# Designing a nanobody against a CsbD family protein

The target is a small CsbD family protein from Betaproteobacteria. Its modelled binding site is mostly helical and mixes glutamates with hydrophobic side chains.

Target sequence: MNWDIVEGNWEQFKGKVKGQWRSLTEEHLVVIAGKRVELAGIIQETYGTTREEAEAQIRRFEDRNKDYRP

Starting nanobody: QVQLQESGGGLVQAGGSLRLSCAASGRTFSLMIMGWFRQAPGKEREFVTAIYLRDPITNYADSVKGRFTISRDNAKNTAYLQMNSLKPEDTAVYYCAGYDRGNYGSEDLFPYWGQGTQVTVSS

This is the structural model for those sequences.
Amino acid sequence: MNWDIVEGNWEQFKGKVKGQWRSLTEEHLVVIAGKRVELAGIIQETYGTTREEAEAQIRRFEDRNKDYRP
Amino acid sequence: QVQLQESGGGLVQAGGSLRLSCAASGRTFSLMIMGWFRQAPGKEREFVTAIYLRDPITNYADSVKGRFTISRDNAKNTAYLQMNSLKPEDTAVYYCAGYDRGNYGSEDLFPYWGQGTQVTVSS
């Protein structure tokens, strides 16, 4: 999965992120804006996970979306 | 700190246009995102649009896509909201908000807010 492509297509892609992490608000999605590092920080804080756990969730999400093309 | 000041609100007929401005002052080099929220009477505040100040990234709520355009002038530390094809449902107080990297888990994810400007769209 290519986060540069996600960043350039965020309005179309953000629903997949919201679907995976249902506690994220519209404000969170605005801040994330397709940036992996912001997603990791927001998962940690919103779900109360360790960074390691947030990274593992993101890796599983990346694998499920590895064929994403806009 | 960052201070935000909205301007450009008013009364307009349905189908009309307005342009809102939000001028930022203070430690503005730290701002990453400027955006607009709105609150109609009896409703909760809702997201309208936002723009990253250093990336070509914009976000729009579905209800305003194709009608509203956010832009910025970094030399003036100002964000603009062009509102076209206005509907009575767009009637609200419009608030400018700013983000400079904050507490992701905070209820106030955006720490900076203007005082709001009224937009009224008559039928």

Numbering runs sequentially along each chain. Initially, the nanobody's three binding loops (CDR1, CDR2 and CDR3) converge on target V31, while its framework touches target E11, E27 and V30. All structures and outcomes here are computed, and none has been measured. Each step adds one mutation to the current lead, the best design so far, and is compared with it.

## 1. Y52->S

Problem: True or false: Y52->S in CDR2 changes predicted binding very little.

Solution: False; predicted binding deteriorates sharply. The tyrosine hydrogen-bonds to the backbone of target V31 and rests against A33 and K35. Serine is probably too short to do either, and the variant cannot be placed reliably.

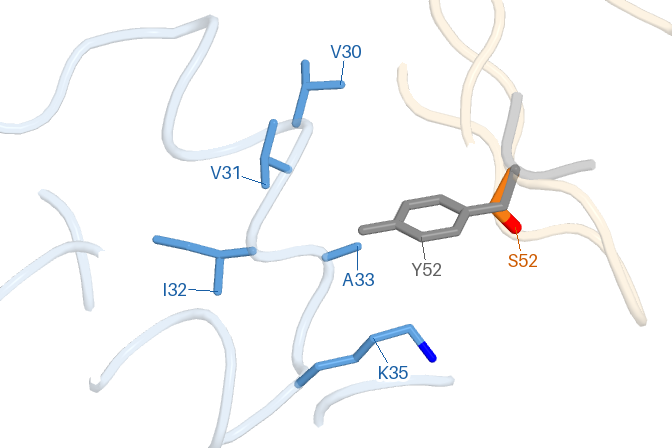
Y52->S overlaid on the earlier pose near target V31, A33 and K35, with the old side chain gray, the new one orange and target residues blue. Each close-up shows one of several predicted models, with close polar atoms joined by dashes; the description keeps to bonds found in a majority of the models.

## 2. Y99->F

Problem: Sort Y99->F in CDR3 into one of three predicted bins: stronger binder, weaker binder, or no change.

Solution: Weaker binder, as modelled. The tyrosine lies against target V31. Phenylalanine keeps the ring yet yields no dependable complex, suggesting that the polar hydroxyl matters.

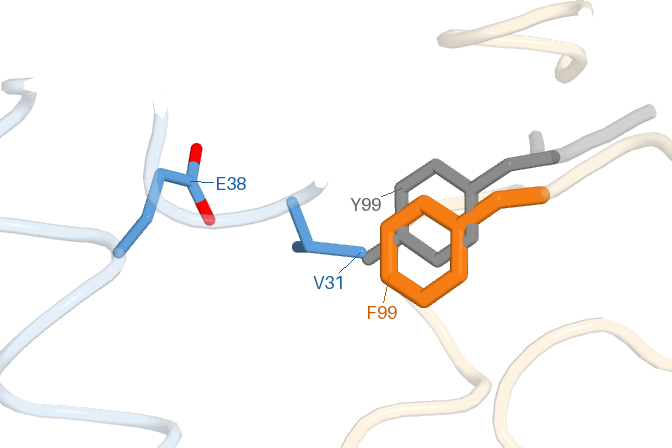
Y99->F with target V31 and E38.

## 3. R101->N

Problem: True or false: the CDR3 variant R101->N is expected to outperform the current lead.

Solution: False, it is expected to underperform. Arginine forms a salt bridge with target E38, whereas the variant's placement is uncertain. Losing length or positive charge beside this acidic surface may be responsible.

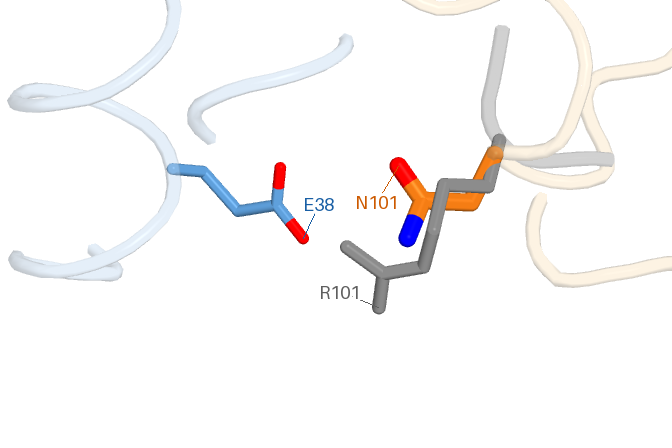
R101->N with target E38.

## 4. L109->W

Problem: Is the nanobody a worse predicted binder after L109->W in CDR3?

Solution: Yes, it is predicted to bind far worse. Leucine nestles against target E27, H28 and V31. Tryptophan may be too bulky for that space, and no convincing arrangement emerges.

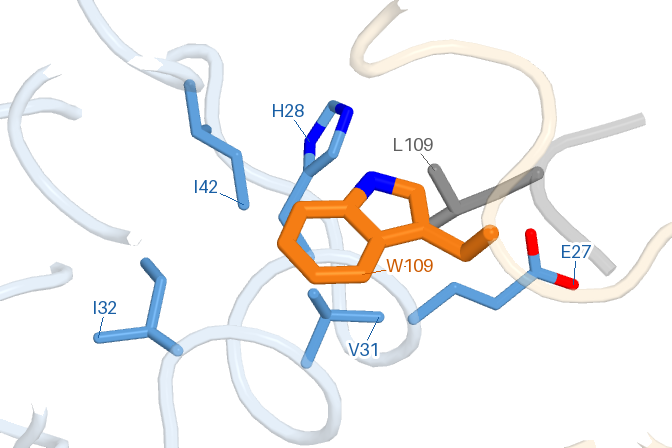
L109->W overlaid on the earlier pose near target E27, H28 and V31.

## 5. D55->E

Problem: D55->E in CDR2 would impair modelled recognition of the target. True?

Solution: Not true; modelled recognition stays about steady, and the lead keeps aspartate. Both acids form a salt bridge with target K35 and sit near the like-charged E7, so the extra length apparently changes little.

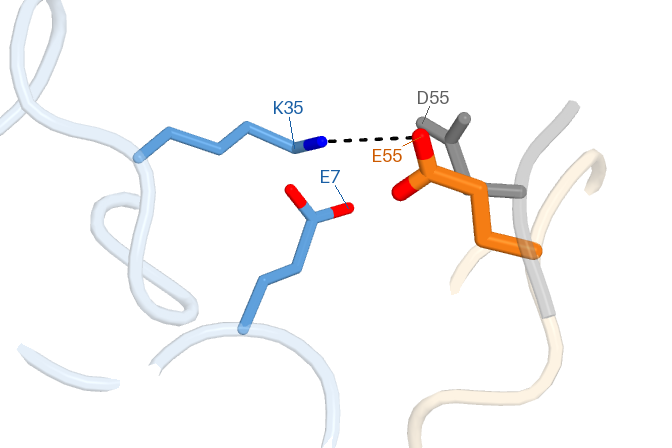
D55->E with target E7 and K35.

## 6. Y99->V

Problem: True or false: Y99->V makes little difference to computed binding.

Solution: False; computed binding deteriorates greatly. The ring that met target V31 is gone, and the complex becomes uncertain. Valine fares worse than phenylalanine, so the ring probably contributes alongside the hydroxyl.

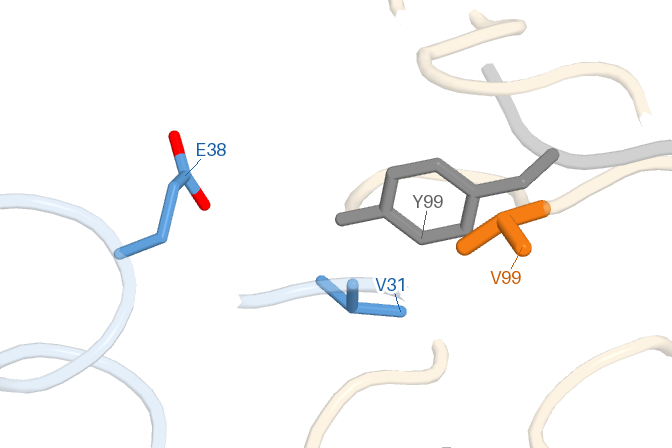
Y99->V with target V31 and E38.

## 7. Y52->E

Problem: Which prediction fits Y52->E: stronger binder, weaker binder, or no change?

Solution: A weaker predicted binder, with no trustworthy placement. Charged glutamate has neither a ring to lay against target A33 and K35 nor a donor for the V31 backbone, which may explain the loss.

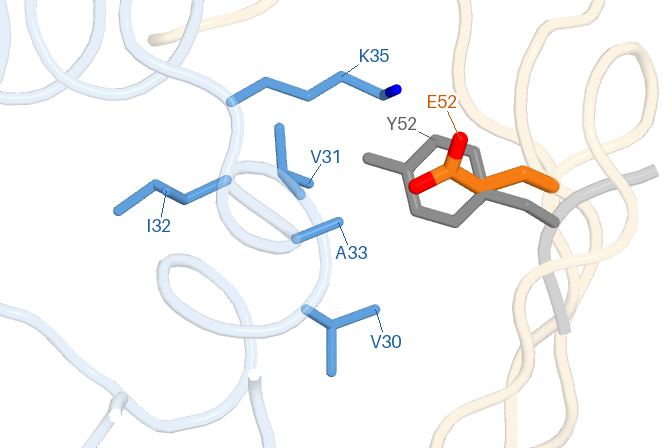
Y52->E with target V31, A33 and K35.

## 8. A50->W

Problem: True or false: A50->W in CDR2 would beat the current lead in predicted binding.

Solution: False, it is predicted to underperform badly. Alanine only grazes target V30. The tryptophan variant finds no reliable fit, perhaps because the gap is too small for its rings.

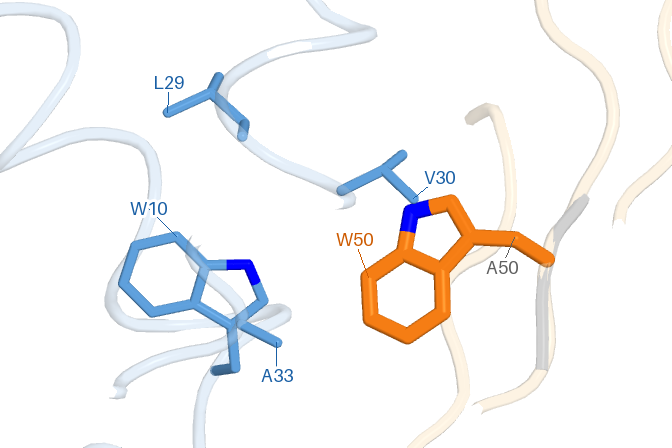
A50->W overlaid on the earlier pose near target W10, L29, V30 and A33.

## 9. G105->K

Problem: Is modelled binding worse after G105->K in CDR3?

Solution: No, modelled binding is better, and this variant becomes the current lead. Like glycine, lysine only brushes target E45, but its positive charge may suit the acidic surroundings. Meanwhile, binder Y104 settles against target E38, and binder R101 loses its salt bridge to that residue.

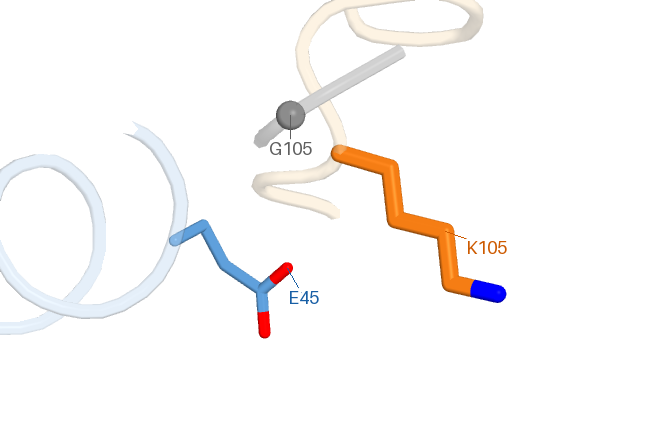
G105->K with target E45.

## 10. Y104->N

Problem: Y104->N in CDR3 would impair predicted recognition. True?

Solution: True, predicted recognition is impaired. Tyrosine hydrogen-bonds to target E38 and lies along E38, G41, I42 and E45. The smaller asparagine makes no lasting contact, and the return of binder R101's salt bridge with target E38 does not compensate.

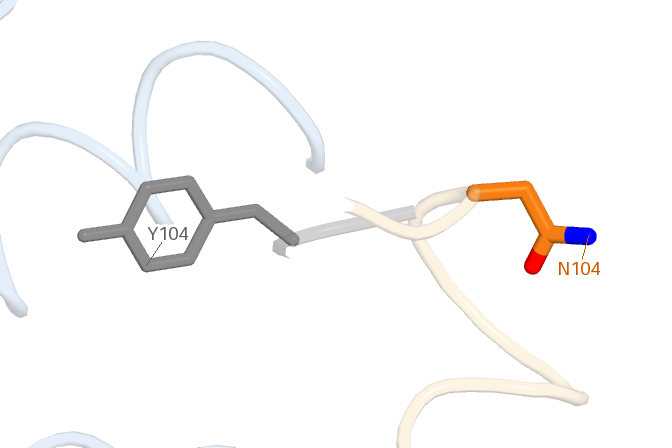
Y104->N, with the old binder overlaid on the new pose and no target residue close enough to draw.

## 11. I57->L

Problem: True or false: I57->L in CDR2 leaves computed binding almost unchanged.

Solution: False; computed binding deteriorates. In the current lead, isoleucine touches target E7, while leucine touches both E7 and A33. These contacts do not explain the decline.

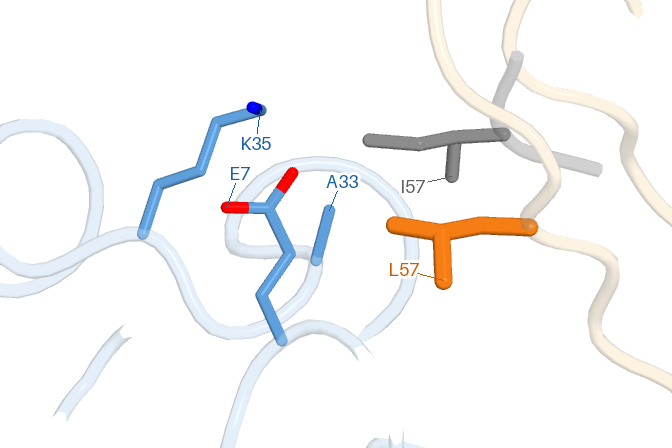
I57->L with target E7, A33 and K35.

## 12. Y52->G

Problem: Classify Y52->G by its expected effect: stronger binder, weaker binder, or no change.

Solution: A much weaker binder is expected, and its position on the target is unresolved. Glycine removes the side chain that engaged target V31, A33 and K35, and it may also loosen the loop.

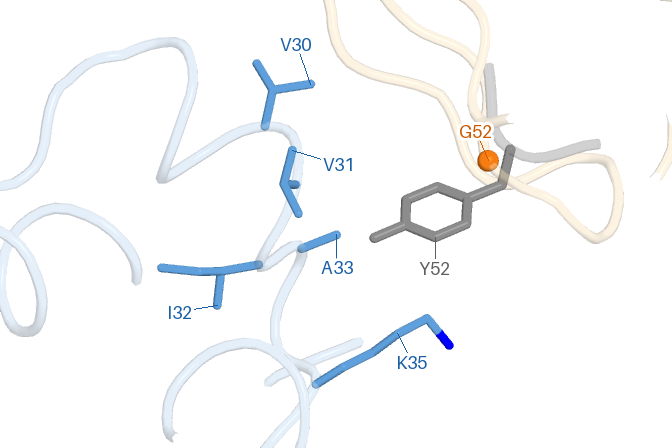
Y52->G overlaid on the earlier pose near target V31, A33 and K35.

## 13. P111->S

Problem: True or false: the CDR3 variant P111->S is predicted to outperform the current lead.

Solution: True, it is predicted to bind better and becomes the lead, retaining G105->K. Neither proline nor serine touches the target consistently, and binder F110 loses contact with target E27 and V31. The contacts leave the gain unexplained, though removing proline may let the loop adjust.

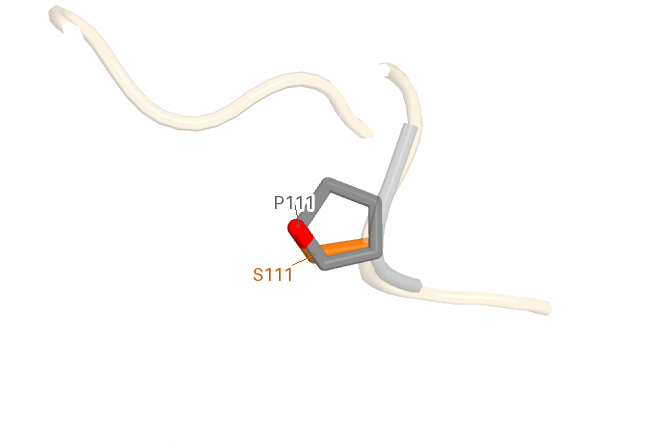
P111->S, with no target residue close enough to draw.

## 14. Y52->F

Problem: Does Y52->F give a worse modelled binder than the current lead?

Solution: Yes, modelled binding is far worse. Phenylalanine still meets target A33 but loses the K35 contact and the hydrogen bond to the V31 backbone. Only the hydroxyl is removed, which suggests that it anchors the ring.

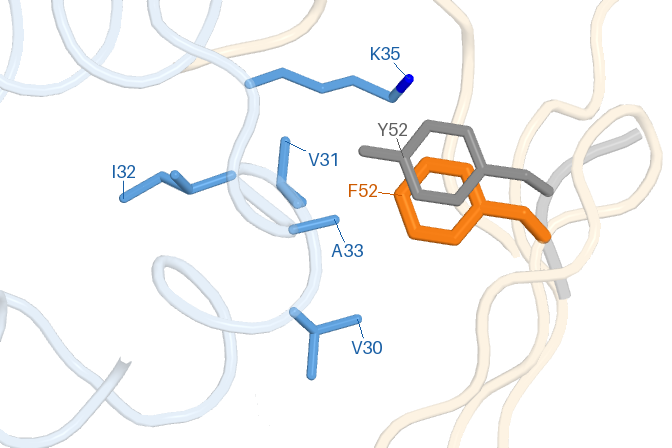
Y52->F with target V31, A33 and K35.

## 15. Y99->H

Problem: Y99->H would impair computed recognition of the target. True?

Solution: Not true; computed recognition improves, and the mutation joins the lead. Histidine preserves the contact with target V31. Elsewhere, binder F47 reaches target E26, and binder S106 gains a hydrogen bond to target H28. A ring bearing a polar group may suit this position, although phenylalanine and valine were tested in an earlier lead.

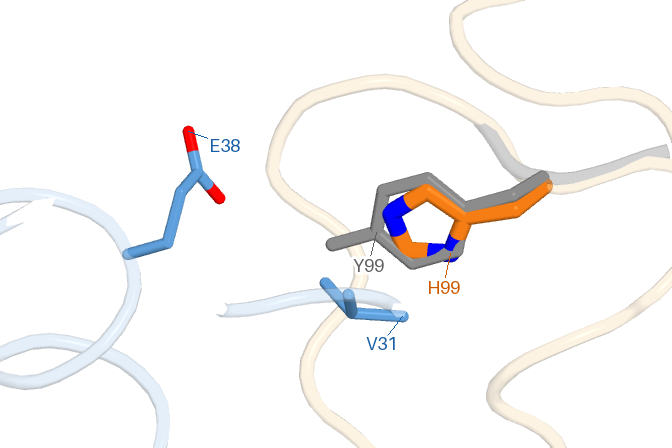
Y99->H with target V31 and E38.

## 16. I33->V

Problem: True or false: I33->V in CDR1 changes predicted binding very little.

Solution: False; predicted binding deteriorates steeply. Isoleucine makes a hydrophobic contact with target V31. Valine is just one carbon smaller, yet gives no dependable complex, suggesting that the full reach matters.

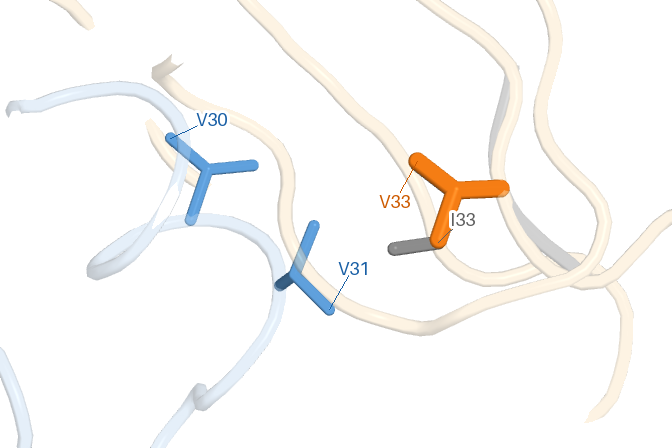
I33->V overlaid on the earlier pose near target V30 and V31.

## 17. Y104->L

Problem: Sort Y104->L by prediction: stronger binder, weaker binder, or no change.

Solution: A far weaker predicted binder, whose placement is uncertain. Leucine's side chain cannot hydrogen-bond to target E38. Like asparagine, it lacks the ring that covered target G41, I42 and E45, so this patch probably favors a ring and hydroxyl together.

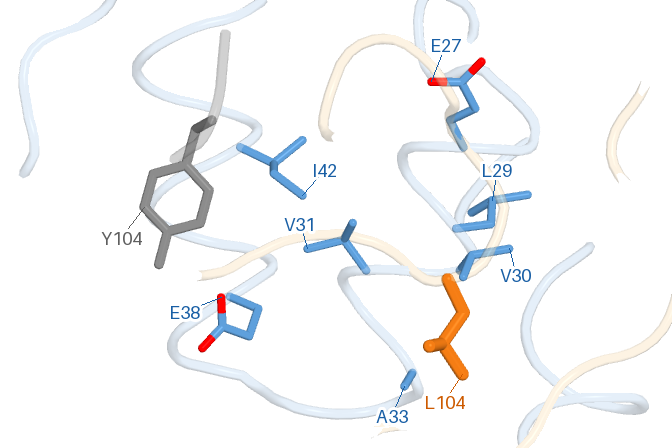
Y104->L overlaid on the earlier pose, with target residues including V31, E38 and I42.

## 18. D55->Y

Problem: True or false: the D55->Y variant is expected to outperform the current lead.

Solution: False, it is expected to underperform by a wide margin. Tyrosine leans against target K35 but cannot keep the salt bridge, and binder S106 loses its hydrogen bond to target H28. Since glutamate is tolerated, negative charge is probably what counts.

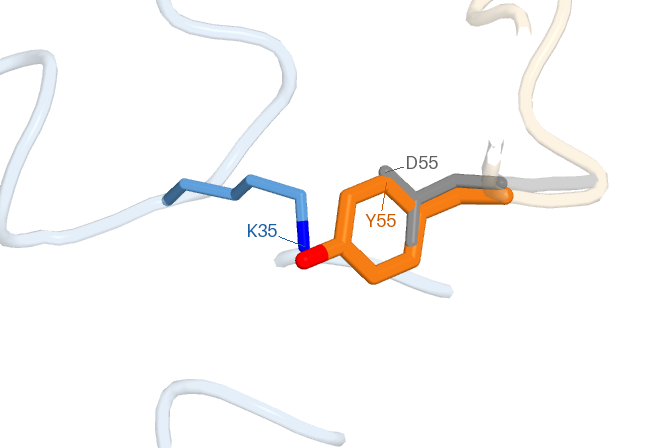
D55->Y with target K35.

## The final design

The best design comes from step 15 and carries Y99->H, G105->K and P111->S. It is predicted to bind far better than the starting nanobody, and its interface is modelled with confidence.

Final sequence: QVQLQESGGGLVQAGGSLRLSCAASGRTFSLMIMGWFRQAPGKEREFVTAIYLRDPITNYADSVKGRFTISRDNAKNTAYLQMNSLKPEDTAVYYCAGHDRGNYKSEDLFSYWGQGTQVTVSS

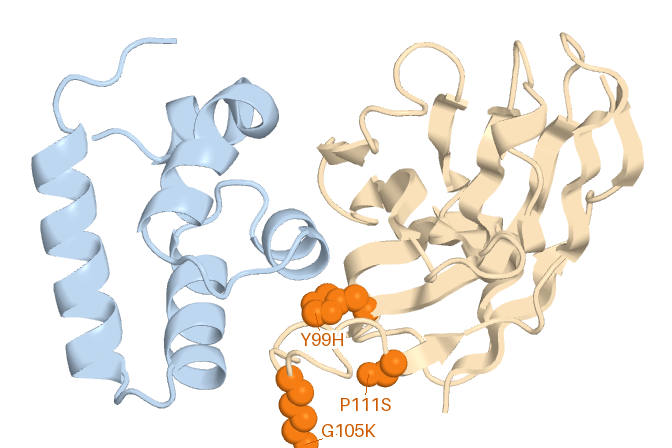
The whole final complex, with the target pale blue, the binder pale orange and side chains that differ from the start as orange spheres.

## What this target wants from a binder

The predictions favor a close fit around target V31. On the binder, that means isoleucine at 33, tyrosine at 52 to hydrogen-bond to the target backbone, and a polar ring at 99, preferably histidine. Binder Y104 extends the interface along the target helix from E38 to E45, where neither asparagine nor leucine can replace it.

They also favor complementary charge: an acid at binder position 55 facing target K35, and lysine at binder position 105 near target E45. Elsewhere on the binder, arginine is preferred to asparagine at 101, although its salt bridge is absent from the final model. Isoleucine at 57 and serine at 111 are favored for reasons the contacts do not reveal.

The predictions argue against tryptophan at binder positions 50 and 109, and against assuming that similar residues are interchangeable. Even removing a hydroxyl from binder Y52 or a carbon from I33 carries a large predicted cost.